The target is a DUF3037 domain-containing protein from Weeksellaceae, possibly a single domain of the full protein. Its site is a surface of helices and loops that mixes hydrophobic, polar and charged side chains, and the binder is a helical miniprotein of 63 residues.

Target sequence: MSDNHLYEYAILRIVPKVEREEFVNVGVIVFCKKADFLEVRIQLNRDRINAFSHELDLDEVEKNLEAIRKVGHGECKESAIAQMEKPERFRWLTAVRSSSLQTSRPHVGLTKDLAQQLIELEKEYLS

Starting binder: GEEISEETEIELLKRGYSKEDIEQSREMYKRLKKMMKKKKYKNEESRAIDQIFLKIYEELFNR

All structures here are predicted, and every effect on binding is a computational judgment of the modelled interface, not a measurement. Each mutant is compared with the parent sequence, the best design so far. Substitutions are always in the binder.

Q: Binder Leu32 rests on target Ile81 and Trp92, while Tyr57 touches Trp92 and Ala95 and hydrogen-bonds to the Trp92 backbone. What would you expect from leucine 32 to valine with tyrosine 57 to phenylalanine?

A: Expect roughly unchanged binding, so the parent sequence stays. Val32 reaches only Trp92, and Phe57 keeps its packing without the hydrogen bond. The tyrosine hydroxyl appears dispensable.

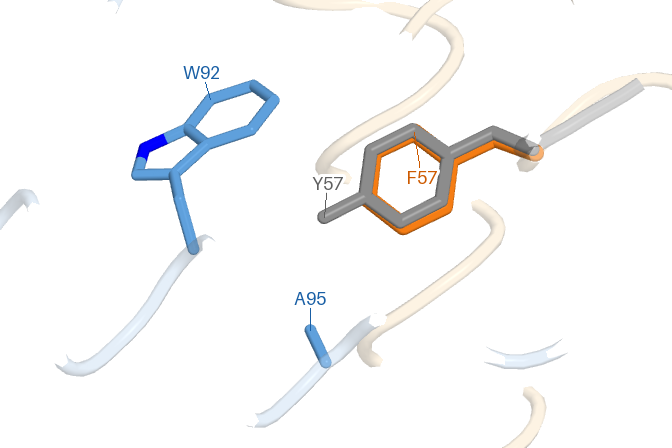
Tyrosine 57 to phenylalanine beside target Trp92 and Ala95, with the old side chain gray, the new one orange and target residues blue. Each close-up shows one of several predicted models, with close polar atoms joined by dashes; the description keeps to bonds found in a majority of the models.

Q: Loop residue Tyr17 lies against target Arg97, and Lys39, in another loop, touches Glu78 and Ala80 and hydrogen-bonds to Gln83 and the Glu78 backbone. Do tyrosine 17 to alanine and lysine 39 to histidine weaken or strengthen the grip?

A: Neither, the predicted grip is essentially unchanged, and the parent stays. Ala17 touches target Val96, and His39 keeps only the bond to Glu78. New contacts with Val96 may offset those lost around Arg97.

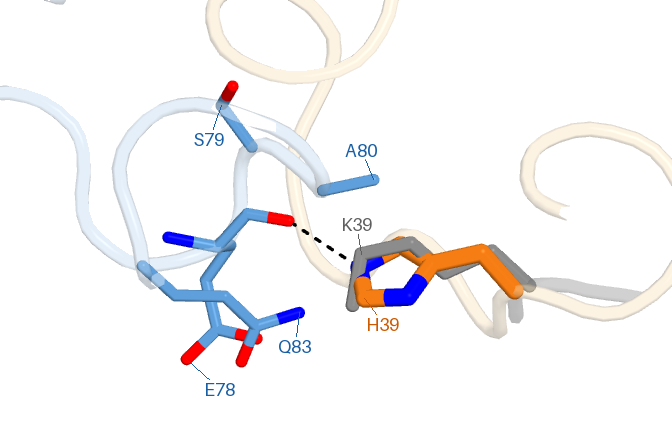
Lysine 39 to histidine, with target Glu78, Ser79, Ala80 and Gln83.

Q: Arg15, in the first helix, touches target Val18. Phe53, in the third, nestles among target Ala67, Ile68, Val71, Ile81 and Leu93. Does binding survive arginine 15 to glutamate and phenylalanine 53 to lysine intact?

A: No, it is predicted to weaken sharply, and the mutant is dropped. The model cannot place the binder reliably. Burying a charge in a hydrophobic pocket is the likely cost, though Glu15 may contribute.

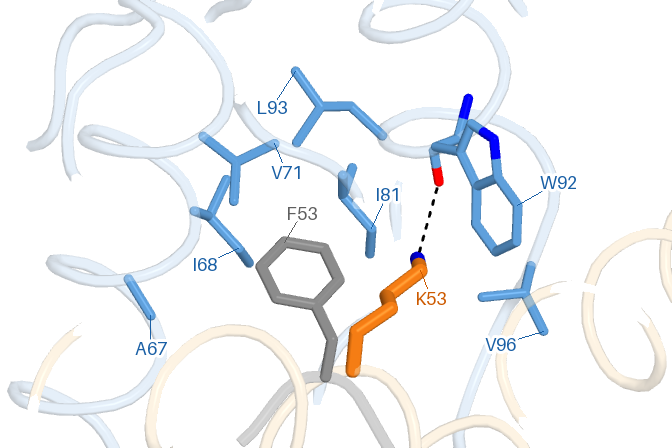
Phenylalanine 53 to lysine, with target Ala67, Ile68, Val71, Ile81, Trp92, Leu93 and Val96.

Q: Loop residue Tyr41 grazes target Glu78, and Glu45, in the third helix, forms a salt bridge with target Lys70 and touches Cys76. Is the mutant combining tyrosine 41 to asparagine and glutamate 45 to serine worth pursuing?

A: No, it is predicted to bind far worse. Asn41 still grazes Glu78, but Ser45 has no lasting contact, and the backbones of binder Lys42 and Asn43 lose their hydrogen bonds to Glu78. The missing salt bridge, a disturbed loop or both could be responsible.

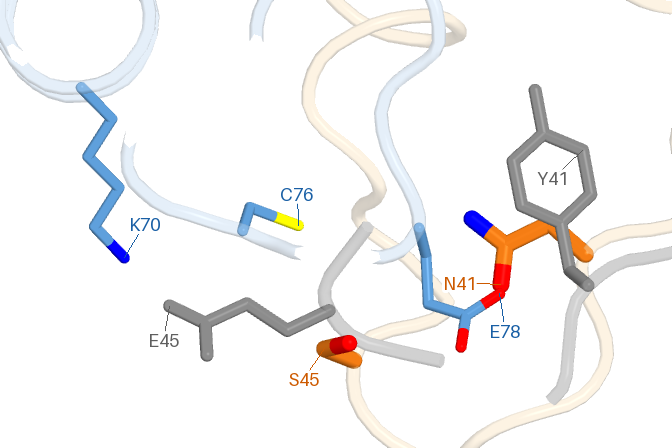
Glutamate 45 to serine and tyrosine 41 to asparagine, with target Lys70, Cys76 and Glu78.

Q: Late in the third helix, Ile56 touches target Asn64 and Glu59 touches Ser98. What would you expect from isoleucine 56 to valine with glutamate 59 to arginine?

A: Expect weaker binding, likely, so the parent stays. Val56 meets target Val96 instead, and Arg59 only brushes Ser98 and Ser99. Looser packing or a positive charge in the region of target Arg97 might explain it.

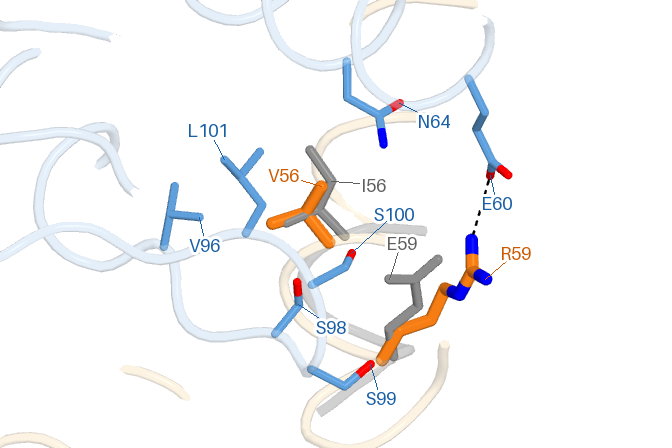
Isoleucine 56 to valine and glutamate 59 to arginine, with target Glu60, Asn64, Val96 and Ser98 through Leu101.

Q: Tyr17 lies against target Arg97, and Asp50, in the third helix, hydrogen-bonds to target Ser79 and the Ala80 backbone. How do tyrosine 17 to tryptophan and aspartate 50 to tryptophan affect the grip?

A: They weaken it greatly in the prediction, and the mutant is discarded. No dependable complex emerges. A bulky ring probably cannot replace a small hydrogen-bond acceptor against this target loop, although Trp17 is not cleared.

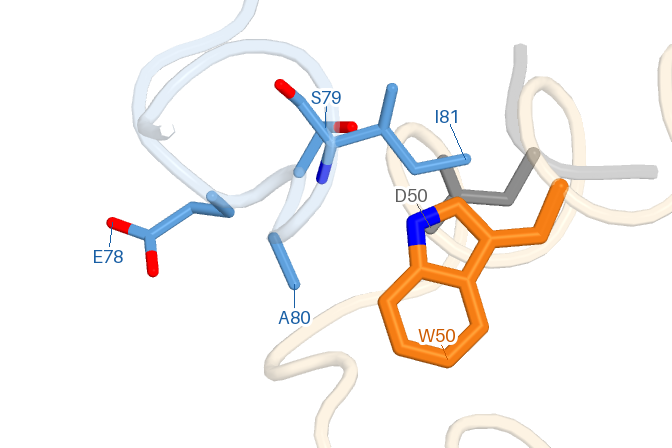
Aspartate 50 to tryptophan, with target Glu78, Ser79, Ala80 and Ile81.

Q: In the second helix, Arg31 pairs with target Glu88 and leans on Trp92, while Leu32 touches Ile81 and Trp92. Does binding survive arginine 31 to histidine and leucine 32 to proline intact?

A: No, the predicted loss is large, and the parent stays. The binder's position becomes uncertain. Valine is tolerated at 32, so proline's tendency to break helices is the natural suspect.

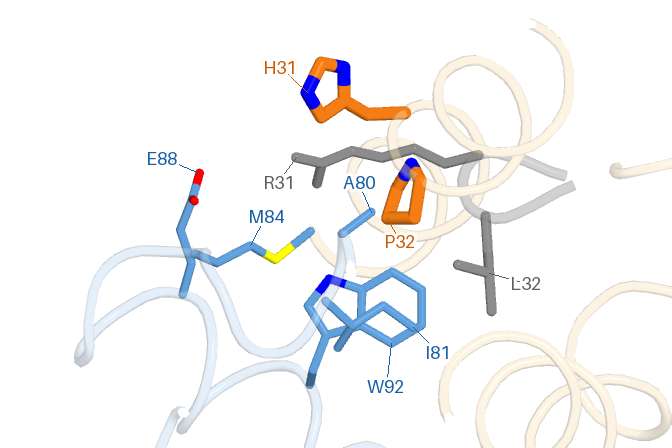
Leucine 32 to proline and arginine 31 to histidine, with target Ala80, Ile81, Met84, Glu88 and Trp92.

Q: Arg31 bridges to target Glu88, and it and Tyr57 both touch Trp92. Is the mutant with arginine 31 to leucine and tyrosine 57 to methionine worth pursuing?

A: Not for binding, which is predicted to be about the same. Leu31 hardly reaches Trp92, while Met57 still packs against it. Neither the Glu88 salt bridge nor an aromatic ring at 57 seems essential.

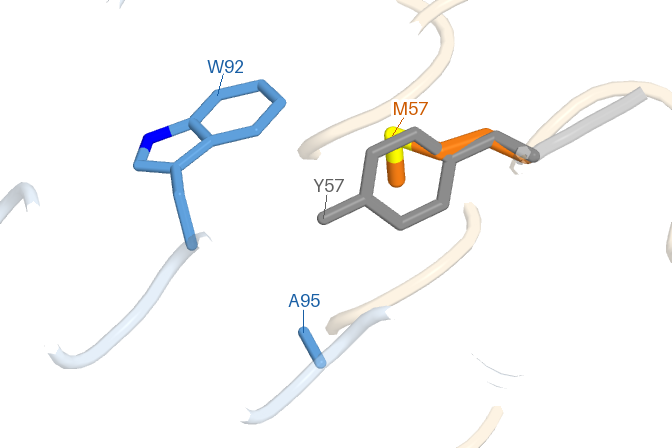
Tyrosine 57 to methionine, with target Trp92 and Ala95.

Q: Met35, in the second helix, touches target Ala80, Met84 and Trp92, and Lys39 hydrogen-bonds to Glu78 and Gln83. What would you expect from methionine 35 to isoleucine with lysine 39 to methionine?

A: Expect roughly unchanged binding, and the parent stays. Ile35 only skims Ala80, and Met39 skims Glu78 and Ala80. That so much contact can go suggests this edge carries little load.

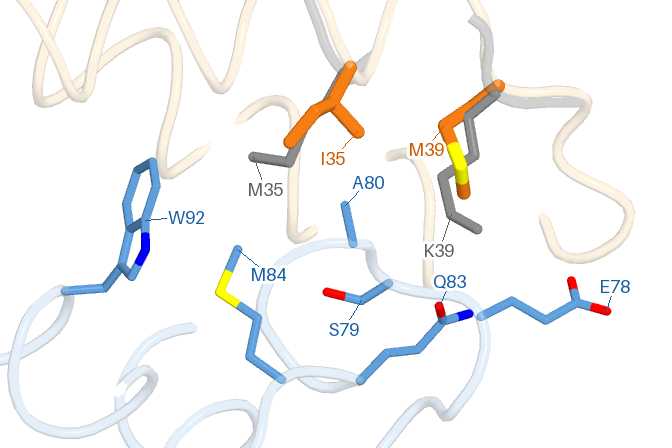
Lysine 39 to methionine and methionine 35 to isoleucine, with target Glu78, Ser79, Ala80, Gln83, Met84 and Trp92.

Q: Lys55, in the third helix, forms a salt bridge with target Glu60, and the terminal Arg63 hydrogen-bonds to target Ser99. Do lysine 55 to methionine and arginine 63 to histidine loosen or tighten the grip?

A: Neither, by the prediction, so the parent stays. Met55 makes no consistent contact, and His63 touches Ser99 without the hydrogen bond. Polar contacts at the rim often add little because water competes for them.

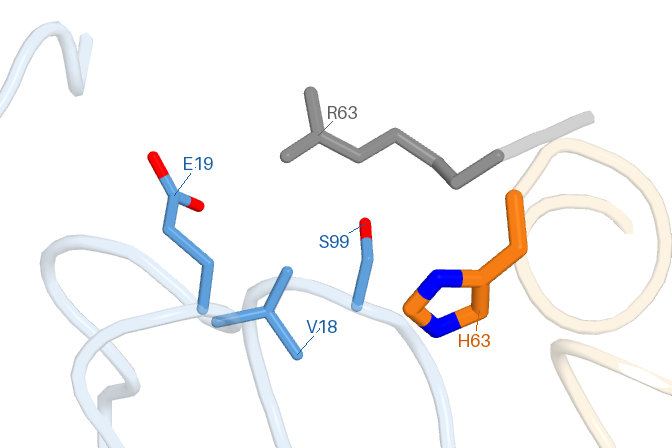
Arginine 63 to histidine, with target Val18, Glu19 and Ser99.

Q: Tyr41 grazes target Glu78, and Asp50 bonds to Ser79 and Ala80. Does binding survive tyrosine 41 to lysine and aspartate 50 to isoleucine intact?

A: No, it is predicted to be far weaker, and the mutant is dropped. The model settles on no clear arrangement. Isoleucine cannot accept the hydrogen bonds that aspartate does, but Tyr41 is also replaced in an earlier heavy loss, so either substitution could matter.

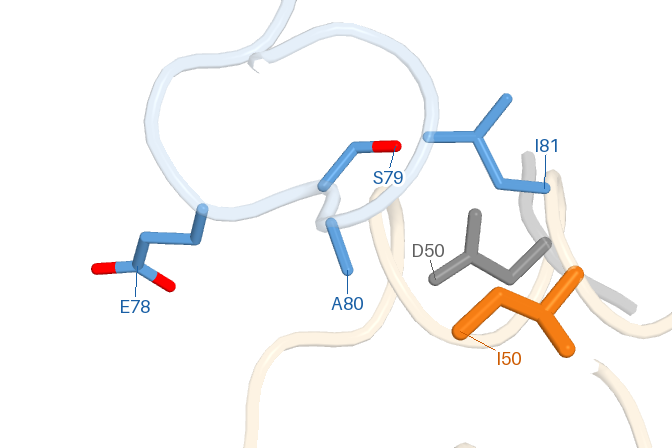
Aspartate 50 to isoleucine, with target Glu78, Ser79, Ala80 and Ile81.

Q: Ser46, in the third helix, touches target Ser79 and hydrogen-bonds to the Glu78 backbone, while Phe53 fills the hydrophobic pocket. Is the mutant with serine 46 to arginine and phenylalanine 53 to lysine worth pursuing?

A: No, it is expected to bind far worse. No trustworthy placement is found. Lys53 now accompanies a large loss with different partners, which points to the buried charge, though arginine may also crowd the target loop.

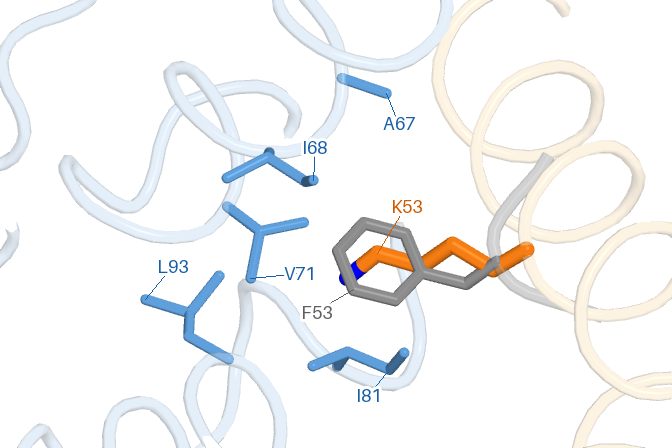
Phenylalanine 53 to lysine, overlaid on the parent's pose, with target Ala67, Ile68, Val71, Ile81 and Leu93.

Q: Met28, in the second helix, lies on target Arg91, Trp92 and Ala95, and Ile49, in the third, touches Ala67 and Cys76. What would you expect from methionine 28 to phenylalanine with isoleucine 49 to valine?

A: Expect stronger binding, probably, and this mutant becomes the parent sequence. Phe28 keeps the same neighbors, while Val49 touches only Ala67. A rigid ring may cover the surface around Trp92 better than flexible methionine, but the contacts do not show which substitution helps.

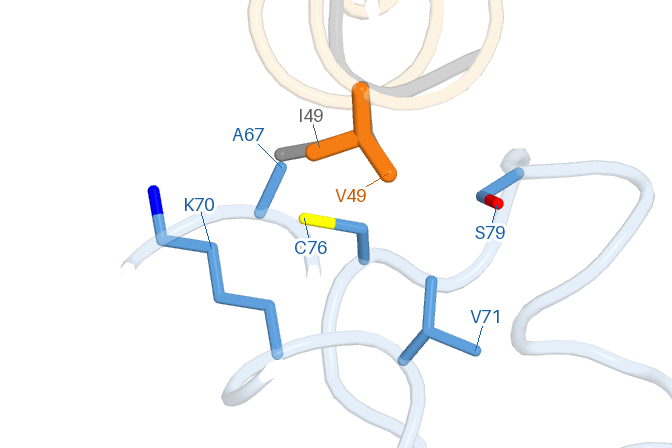
Isoleucine 49 to valine, with target Ala67, Lys70, Val71, Cys76 and Ser79.

Q: Arg15 touches target Val18, and Arg31 contacts Glu88 and Trp92 while sitting near the like-charged target Arg91. Do arginine 15 to leucine and arginine 31 to phenylalanine weaken or strengthen the grip?

A: They weaken the predicted grip, so the parent stays. Leu15 scarcely meets Val18, Phe31 touches only Trp92, and binder Met35 loses its packing. Since leucine at 31 is tolerated in the earlier parent, the ring's bulk or the change at 15 is a likelier cause than the lost salt bridge.

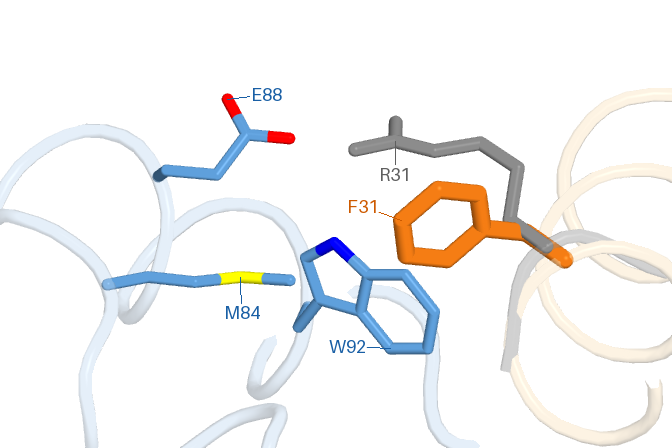
Arginine 31 to phenylalanine, with target Met84, Glu88 and Trp92.

Q: The backbone of loop residue Lys42 hydrogen-bonds to target Glu78, and Phe53 occupies the pocket. Does binding survive lysine 42 to arginine and phenylalanine 53 to alanine intact?

A: No, it weakens in the model, and the mutant is set aside. Arg42 keeps the backbone bond, but Ala53 touches only Ile81 and Trp92. An underfilled pocket is the probable cost, and it appears milder than placing lysine there.

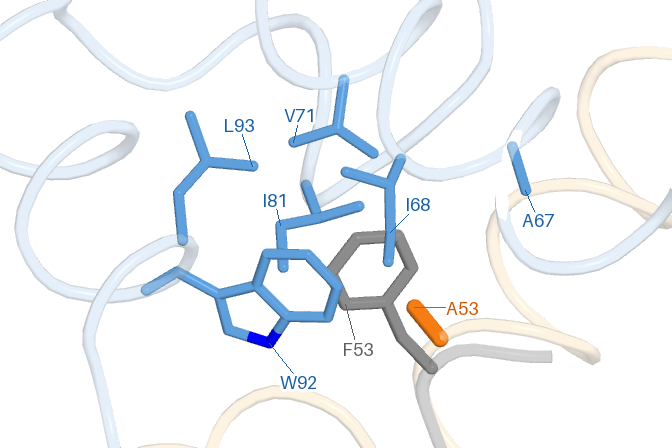
Phenylalanine 53 to alanine, with target Ala67, Ile68, Val71, Ile81, Trp92 and Leu93.

Q: Gly16, ending the first helix, hydrogen-bonds through its backbone to target Arg105, and Asp21, in the second, forms salt bridges with Arg97 and Arg105. Is the mutant with glycine 16 to leucine and aspartate 21 to glutamate worth pursuing?

A: Yes, it is predicted to bind better and becomes the parent sequence. Leu16 keeps the backbone bond, and Glu21 still touches Arg97 but bridges only to Arg105. Binder Arg15 leaves target Val18, while Glu9 meets it and Ile4 and Leu12 reach target Glu19. The first helix may be settling more fully onto the target, though neither substitution can be credited alone.

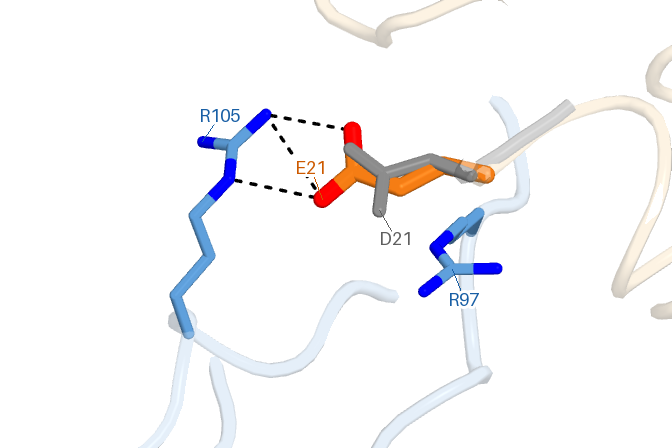
Aspartate 21 to glutamate, with target Arg97 and Arg105.

That mutant is the best overall, with a confidently modelled interface and far better predicted binding than the start. It carries Leu16, Glu21, Phe28 and Val49.

Final binder: GEEISEETEIELLKRLYSKEEIEQSREFYKRLKKMMKKKKYKNEESRAVDQIFLKIYEELFNR

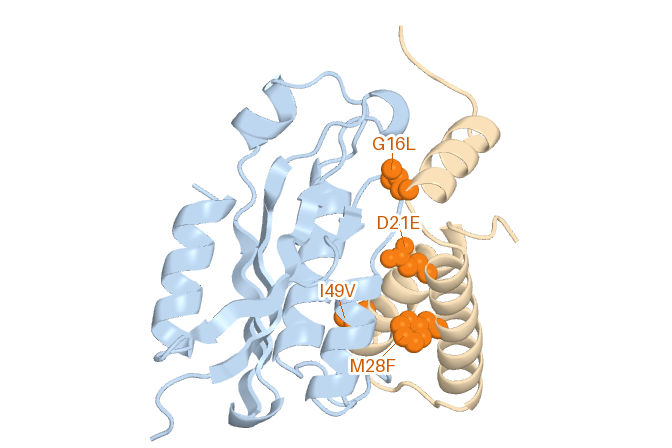
The final complex, with the target pale blue, the binder pale orange and side chains that differ from the start as orange spheres.

Since every mutant pairs substitutions, the lessons for single positions are inferences. The predictions favor a large hydrophobic side chain, Phe53, in the target pocket of Ala67, Ile68, Val71, Ile81 and Leu93. They favor hydrophobic cover for target Trp92 from binder positions 28, 32 and 57, with phenylalanine at 28 and valine at 49 as a pair. Along the target loop from Glu78 to Ala80, they favor keeping the small hydrogen-bonding Ser46 and Asp50, with Tyr41 nearby and Glu45 facing target Lys70. An acidic residue at 21 suits target Arg105, and glutamate there does best alongside Leu16. Positions 35, 39, 55 and 63 look forgiving.

The predictions argue against lysine or alanine at 53, bulky hydrophobic residues at 50 and proline within the second helix, and they suggest caution with phenylalanine at 31 and with valine at 56 alongside arginine at 59.